The target is an ADP-ribosyl cyclase/cyclic ADP-ribose hydrolase from Myrtoideae.

Target sequence: MEHLEGKSLPHGGESSSSSRRDYEVFLNFRGPDTRLTITDSLYGAMIRAGICVFKDDEELRVGEEIGGELLRAISNSKIYIPIFSKDYASSKWCLRELAYMVECRKRGEKVILPIFYGVDASDLKLKTGLYGKALRKHKRQSGEETAKQWEEALREVARIKGWNLTDHG

Starting minibinder sequence: GFTREEIVKIIILKVLTKTNIVFLANNSDDPAIHRLYPREMRFLRESDDIPENERVLREINALTEEFLRKAAQ

All structures and binding outcomes described here came from computation rather than measurement.

The first candidate was I11M, in the binder's first helix, where I11 rested against the target's helical residues A45 and M46. Versus the starting design, which served as the incumbent, I11M was predicted to bind worse. M11 reached the same target residues, but the binder's V8 lost touch with the target's I51. Methionine is longer and more flexible than isoleucine, so it may have braced this patch less firmly. I11 stayed.

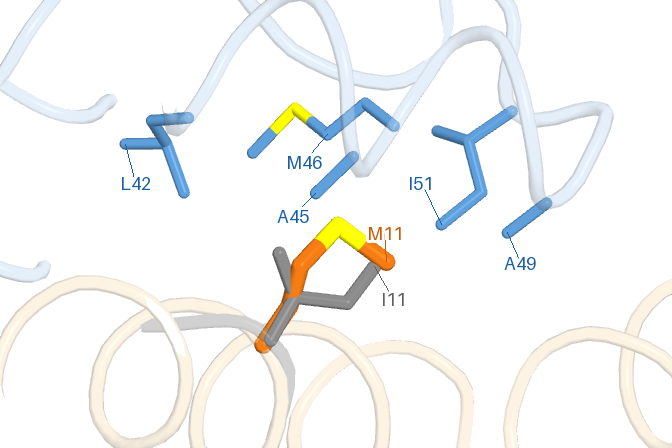
I11M beside the target's A45, M46 and I51, with the old side chain in gray, the new one in orange and target residues in blue. In every panel, a dashed line is a polar contact in that particular model; the text counts only contacts that most of the models share.

K9W changed a first-helix lysine that lay against the target's L113 and W163. This variant was modelled as a better binder than the incumbent. W9 touched only W163, and the binder shifted. Its I7, I11 and L16 picked up the target's I51, A49 and L165, respectively, while its I12 left I115 and its F23 left W163 and N164. The gain could have come from the meeting of aromatic rings or from the new seating as a whole. K9W became the incumbent.

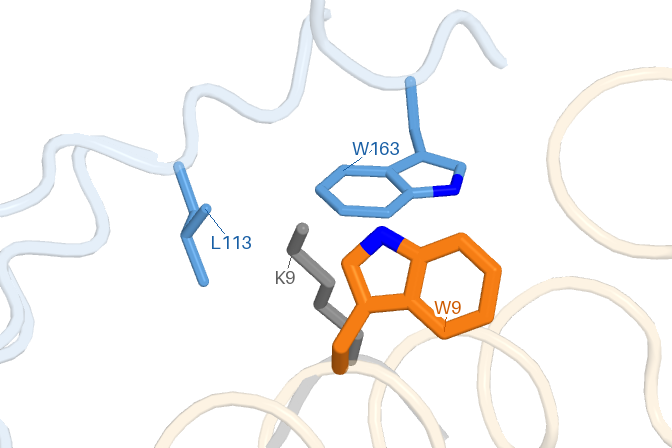
K9W with the target's L113 and W163.

R42V replaced an arginine in the binder's second helix that had no lasting contact with the target. The prediction placed it far below the incumbent. No reliable bound arrangement emerged, and there was no lost contact of R42 to explain why. Valine favors helices less than arginine does, so the damage may have been to the binder's own fold. The swap was dropped.

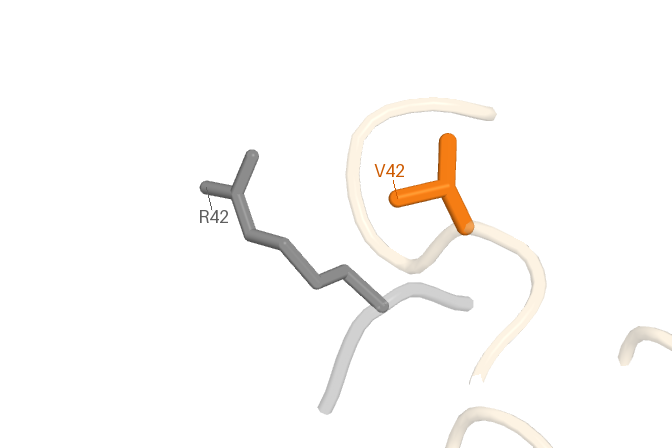
R42V laid onto the earlier design's pose, with no target residue near enough to draw.

Next came R4T+I7P+L63W. In the first helix, R4 formed a salt bridge with the target's E24 and a hydrogen bond to the backbone of G50, while I7 leaned on I51. In the third helix, L63 only grazed the target's R48 and A49. Following these swaps, the target was expected to be bound far worse than by the incumbent, and the binder's placement became uncertain. Threonine cannot reproduce arginine's reach or charge, proline interrupts a helix's hydrogen bonding, and tryptophan needs extra room. Any of these could have contributed, and none was kept.

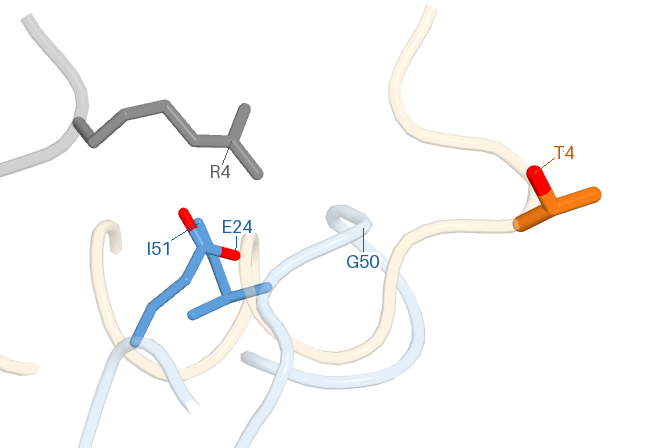
R4T laid onto the earlier design's pose, near the target's E24, G50 and I51.

L16E+T64I+L68S also spanned the first and third helices. The binder's L16 sat against the target's W163 and L165, its T64 against A45, and its L68 against S41 and A45. With this combination, predicted affinity fell steeply, and the model found no convincing way to dock the binder. Putting a charged glutamate among nonpolar side chains was a plausible cause, although the loss of leucine's bulk at position 68 or the change at 64 may also have mattered. The incumbent stood.

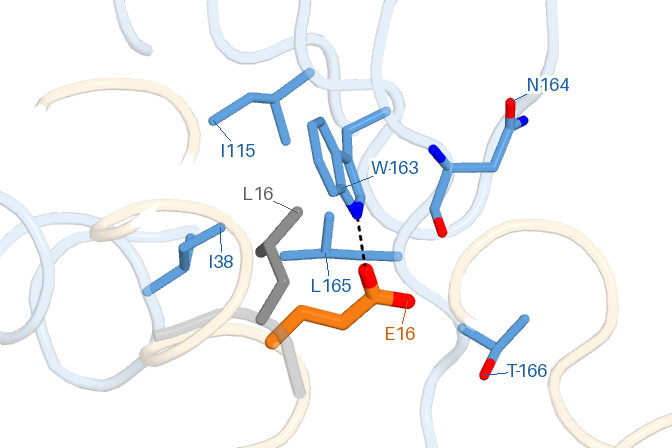
L16E among the target's I38, I115, W163 and L165.

T19D put an acidic side chain farther along the first helix, where T19 had no regular target partner. Versus the incumbent, it was predicted to bind far worse. The complex could not be modelled with confidence, a result that the contacts did not explain. The incumbent kept T19.

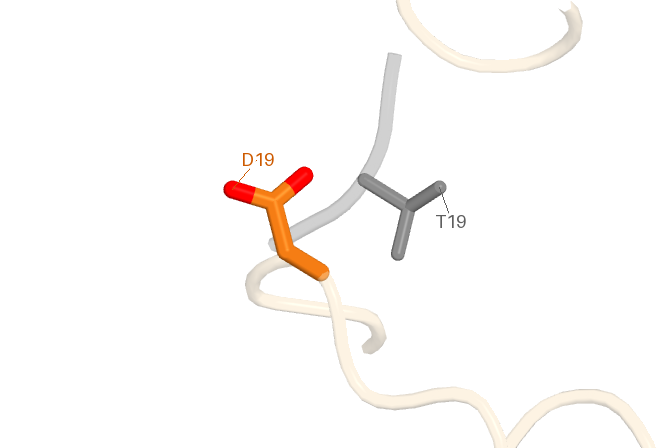
T19D, with no target residue close enough to show.

E40I changed a second-helix glutamate that hydrogen-bonded to the target's W163. The variant was computed to be a far worse binder than the incumbent, with no dependable bound position. Isoleucine's side chain cannot accept a hydrogen bond, so the swap probably removed a tether that this arrangement relied on. E40 was retained.

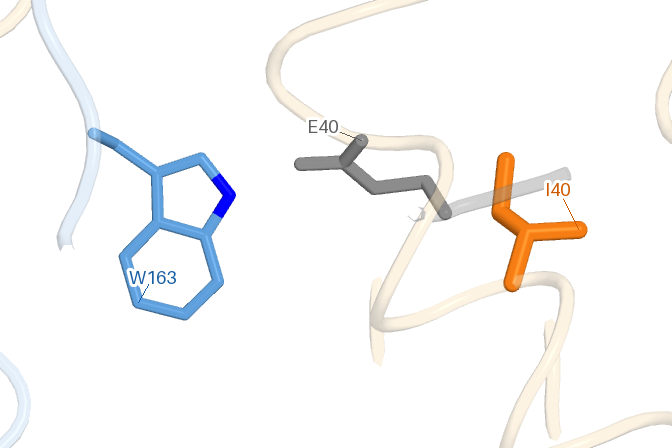
E40I laid onto the earlier design's pose, beside the target's W163.

F67Y added a hydroxyl to a third-helix ring that lay across the target's S41, G44, A45 and R48. The calculation put it far below the incumbent. Y67 made a hydrogen bond to the backbone of the target's D40 and still touched S41, G44 and R48, but both it and the binder's L68 came away from A45. Accommodating the hydroxyl may have cost more in close packing than the new bond returned. F67 stayed.

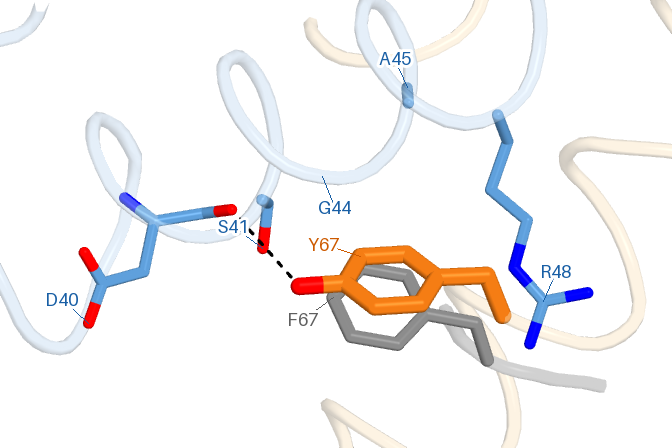
F67Y against the target's D40, S41, G44, A45 and R48.

R4F+I12V+L16D altered the binding face of the first helix. R4 held the target's E24 and G50 backbone, I12 pressed on L113 and W163, and L16 met W163 and L165. After these swaps, the target was expected to be bound far more weakly, and no trustworthy complex was obtained. Together they removed a salt bridge, shortened a hydrophobic side chain and brought a charge to a nonpolar patch. As with the earlier glutamate, an acid at position 16 looked unsuitable, but neither was tested alone. All were discarded.

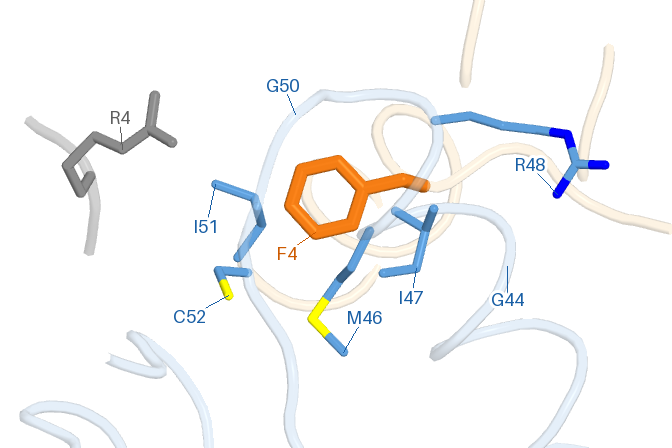
R4F laid onto the earlier design's pose, near the target's R48, G50 and I51.

L68F enlarged the third-helix leucine that contacted the target's S41 and A45. With this swap, computed affinity dropped sharply. F68 found no steady partner on the target. The binder's L16 gained I115, but its I11 lost A49, its T64 lost A45, and its E40 lost the hydrogen bond to W163. The rigid ring probably could not sit where leucine had, unsettling contacts well beyond its own. L68 remained.

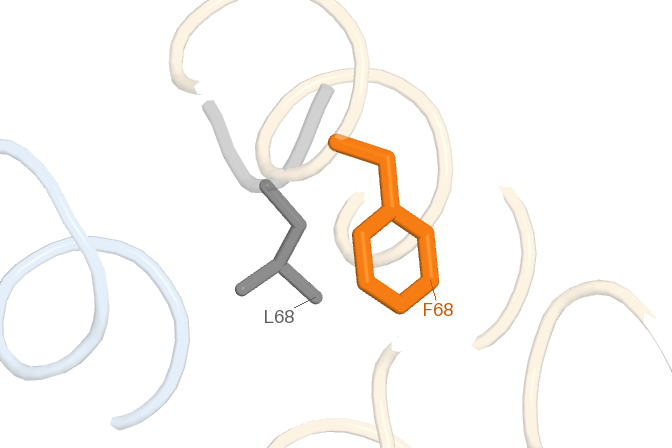
L68F with the old binder laid onto the new pose and no target residue within drawing range.

T19D+F23Y+N53L combined swaps in the first helix with N53L in the third. None of the old residues had a persistent target contact in the incumbent. Versus that design, the candidate was predicted to bind far better. The binder moved, with D19 hydrogen-bonding to the target's loop residue H168 and Y23 resting against the same histidine. L53 had no steady target contact. The binder's I12 gained L42 and I115 and its L13 gained W163, while its I7 and V8 released I51 and its I11 released A49.

A carboxylate and an aromatic ring are both suitable partners for histidine, and they may have anchored the new arrangement. Yet T19D alone had fared very badly in the prediction, so any benefit from it seemed to depend on F23Y, N53L or both. No single swap could take the credit, and the whole set passed into the new incumbent.

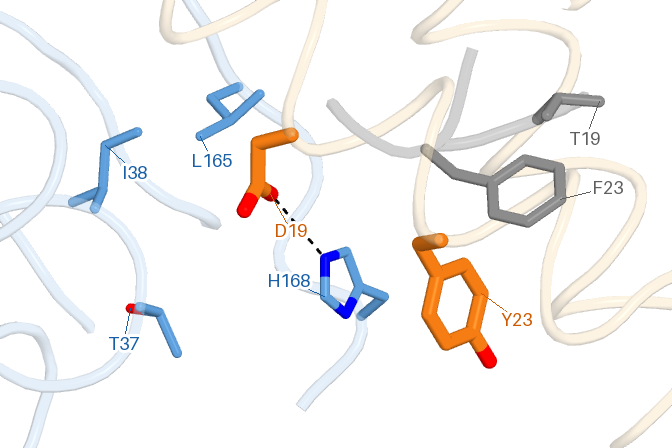
T19D and F23Y near the target's I38, L165 and H168, with the old binder laid onto the new pose.

T64N changed a third-helix threonine that now lay against the target's loop residue T166. The variant was modelled as a far worse binder than the incumbent. The pose changed again, bringing the binder's N64 and F67 onto the target's R48. D19 and Y23 both lost H168, and L13 lost W163. Threonine's compact, branched shape may have helped hold the third helix by the loop in a way that an amide could not. T64 was kept.

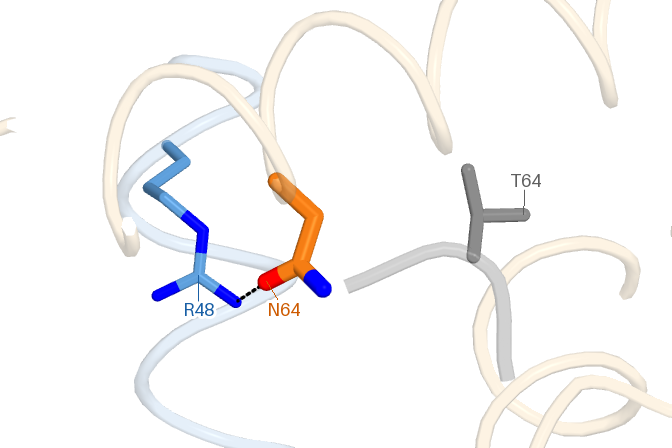
T64N by the target's R48, with the old binder laid onto the new pose.

W9K restored the binder's original lysine in place of a tryptophan that by now touched both L113 and W163 of the target. The prediction placed it above the incumbent. K9 touched the same residues, so the contacts did not account for the gain. Lysine can lay its hydrocarbon stem along a ring while leaving its charge in water, which may have suited the new seating. Tryptophan's earlier advantage apparently depended on the rest of the design. This candidate became the incumbent.

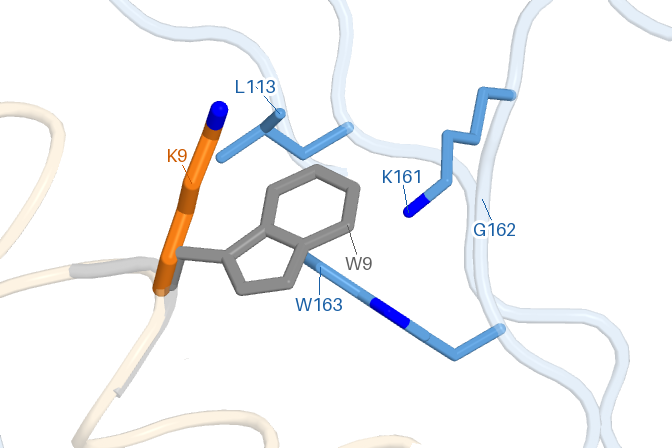
W9K beside the target's L113 and W163.

K9I+E54W+L57H changed residues surrounding the target's W163. K9 lay on it and on L113. From the third helix, L57 also leaned on W163, while E54 touched it, hydrogen-bonded to it and formed a salt bridge with the target's K161. Following these swaps, the target was expected to be bound worse than by the incumbent.

I9 kept only W163, W54 lay against K161 and W163 without the polar bonds, and H57 hydrogen-bonded to the backbone of N164. Elsewhere, the binder's I7 gained I51, L16 gained W163 and N20 bonded to H168, but I12 lost L42 and D19 lost both I38 and H168. Giving up glutamate's polar bonds was a plausible cost, though it could not be separated from the other swaps. The incumbent was unchanged.

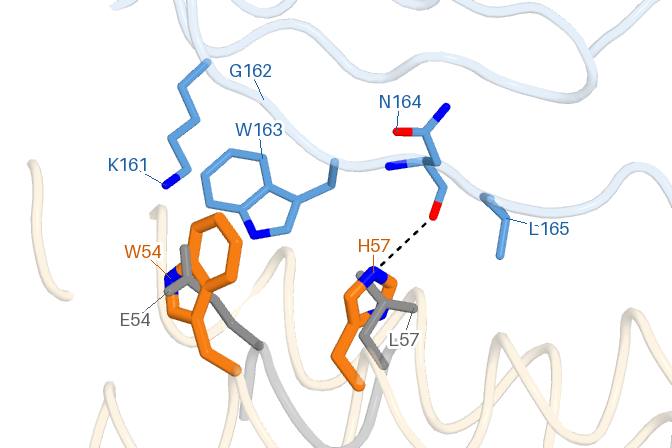
E54W and L57H along the target's K161, W163 and N164.

T64Q placed a longer amide at the third-helix position where threonine met the target's T166. With it, predicted affinity fell. Q64 still touched T166 and added a hydrogen bond to H168, and the binder's V15 gained I38. However, its E54 no longer packed against W163, and its N61 lost both the contact with L165 and a backbone hydrogen bond to T166. As with asparagine, an amide seemed to seat this helix less well than threonine did. The swap was not adopted.

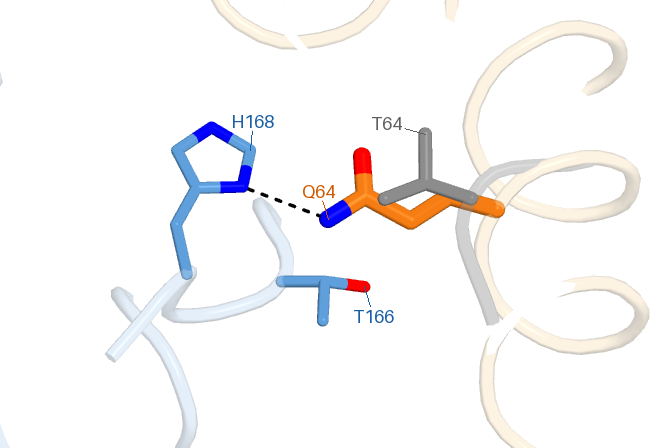
T64Q with the target's T166 and H168.

The best design overall was the starting sequence with T19D+F23Y+N53L, position 9 having returned to lysine. It was predicted to bind far better than the start, through a confidently modelled interface.

Final sequence: GFTREEIVKIIILKVLTKDNIVYLANNSDDPAIHRLYPREMRFLRESDDIPELERVLREINALTEEFLRKAAQ

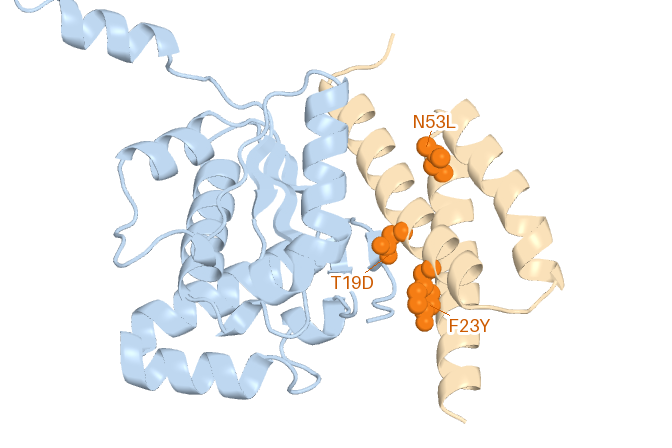
The whole final complex, with the target in pale blue, the binder in pale orange and side chains that differ from the start as orange spheres.

For this target, the predictions favor a first helix with a branched, nonpolar face. That means V8 on the target's I79, I11 on A45 and M46, I12 among L42, I81, L113, I115 and W163, V15 on S41 and L42, and L16 on I38, I115 and L165. At one end of this face, the binder's R4 supplies a positive charge for the target's E24. At the other, the acidic D19 and aromatic Y23 meet H168, favored as a set with L53. Lysine is preferred at binder position 9 in this setting.

The third helix follows the target's stretch from K161 to H168. Here the predictions favor an acidic E54 for K161 and W163, a nonpolar L57 on W163, and a compact T64 on T166. The binder's N61 and E65 add hydrogen bonds along this stretch, though neither was varied.

The predictions argue against methionine at binder position 11, amides at 64 and, less certainly, acids at 16 or the loss of R4. R42V, E40I, F67Y and L68F were unfavorable in the earlier arrangement and were not retried afterward. They also warn against trading established packing for a new hydrogen bond, or assuming that a swap will behave the same way once the binder has shifted.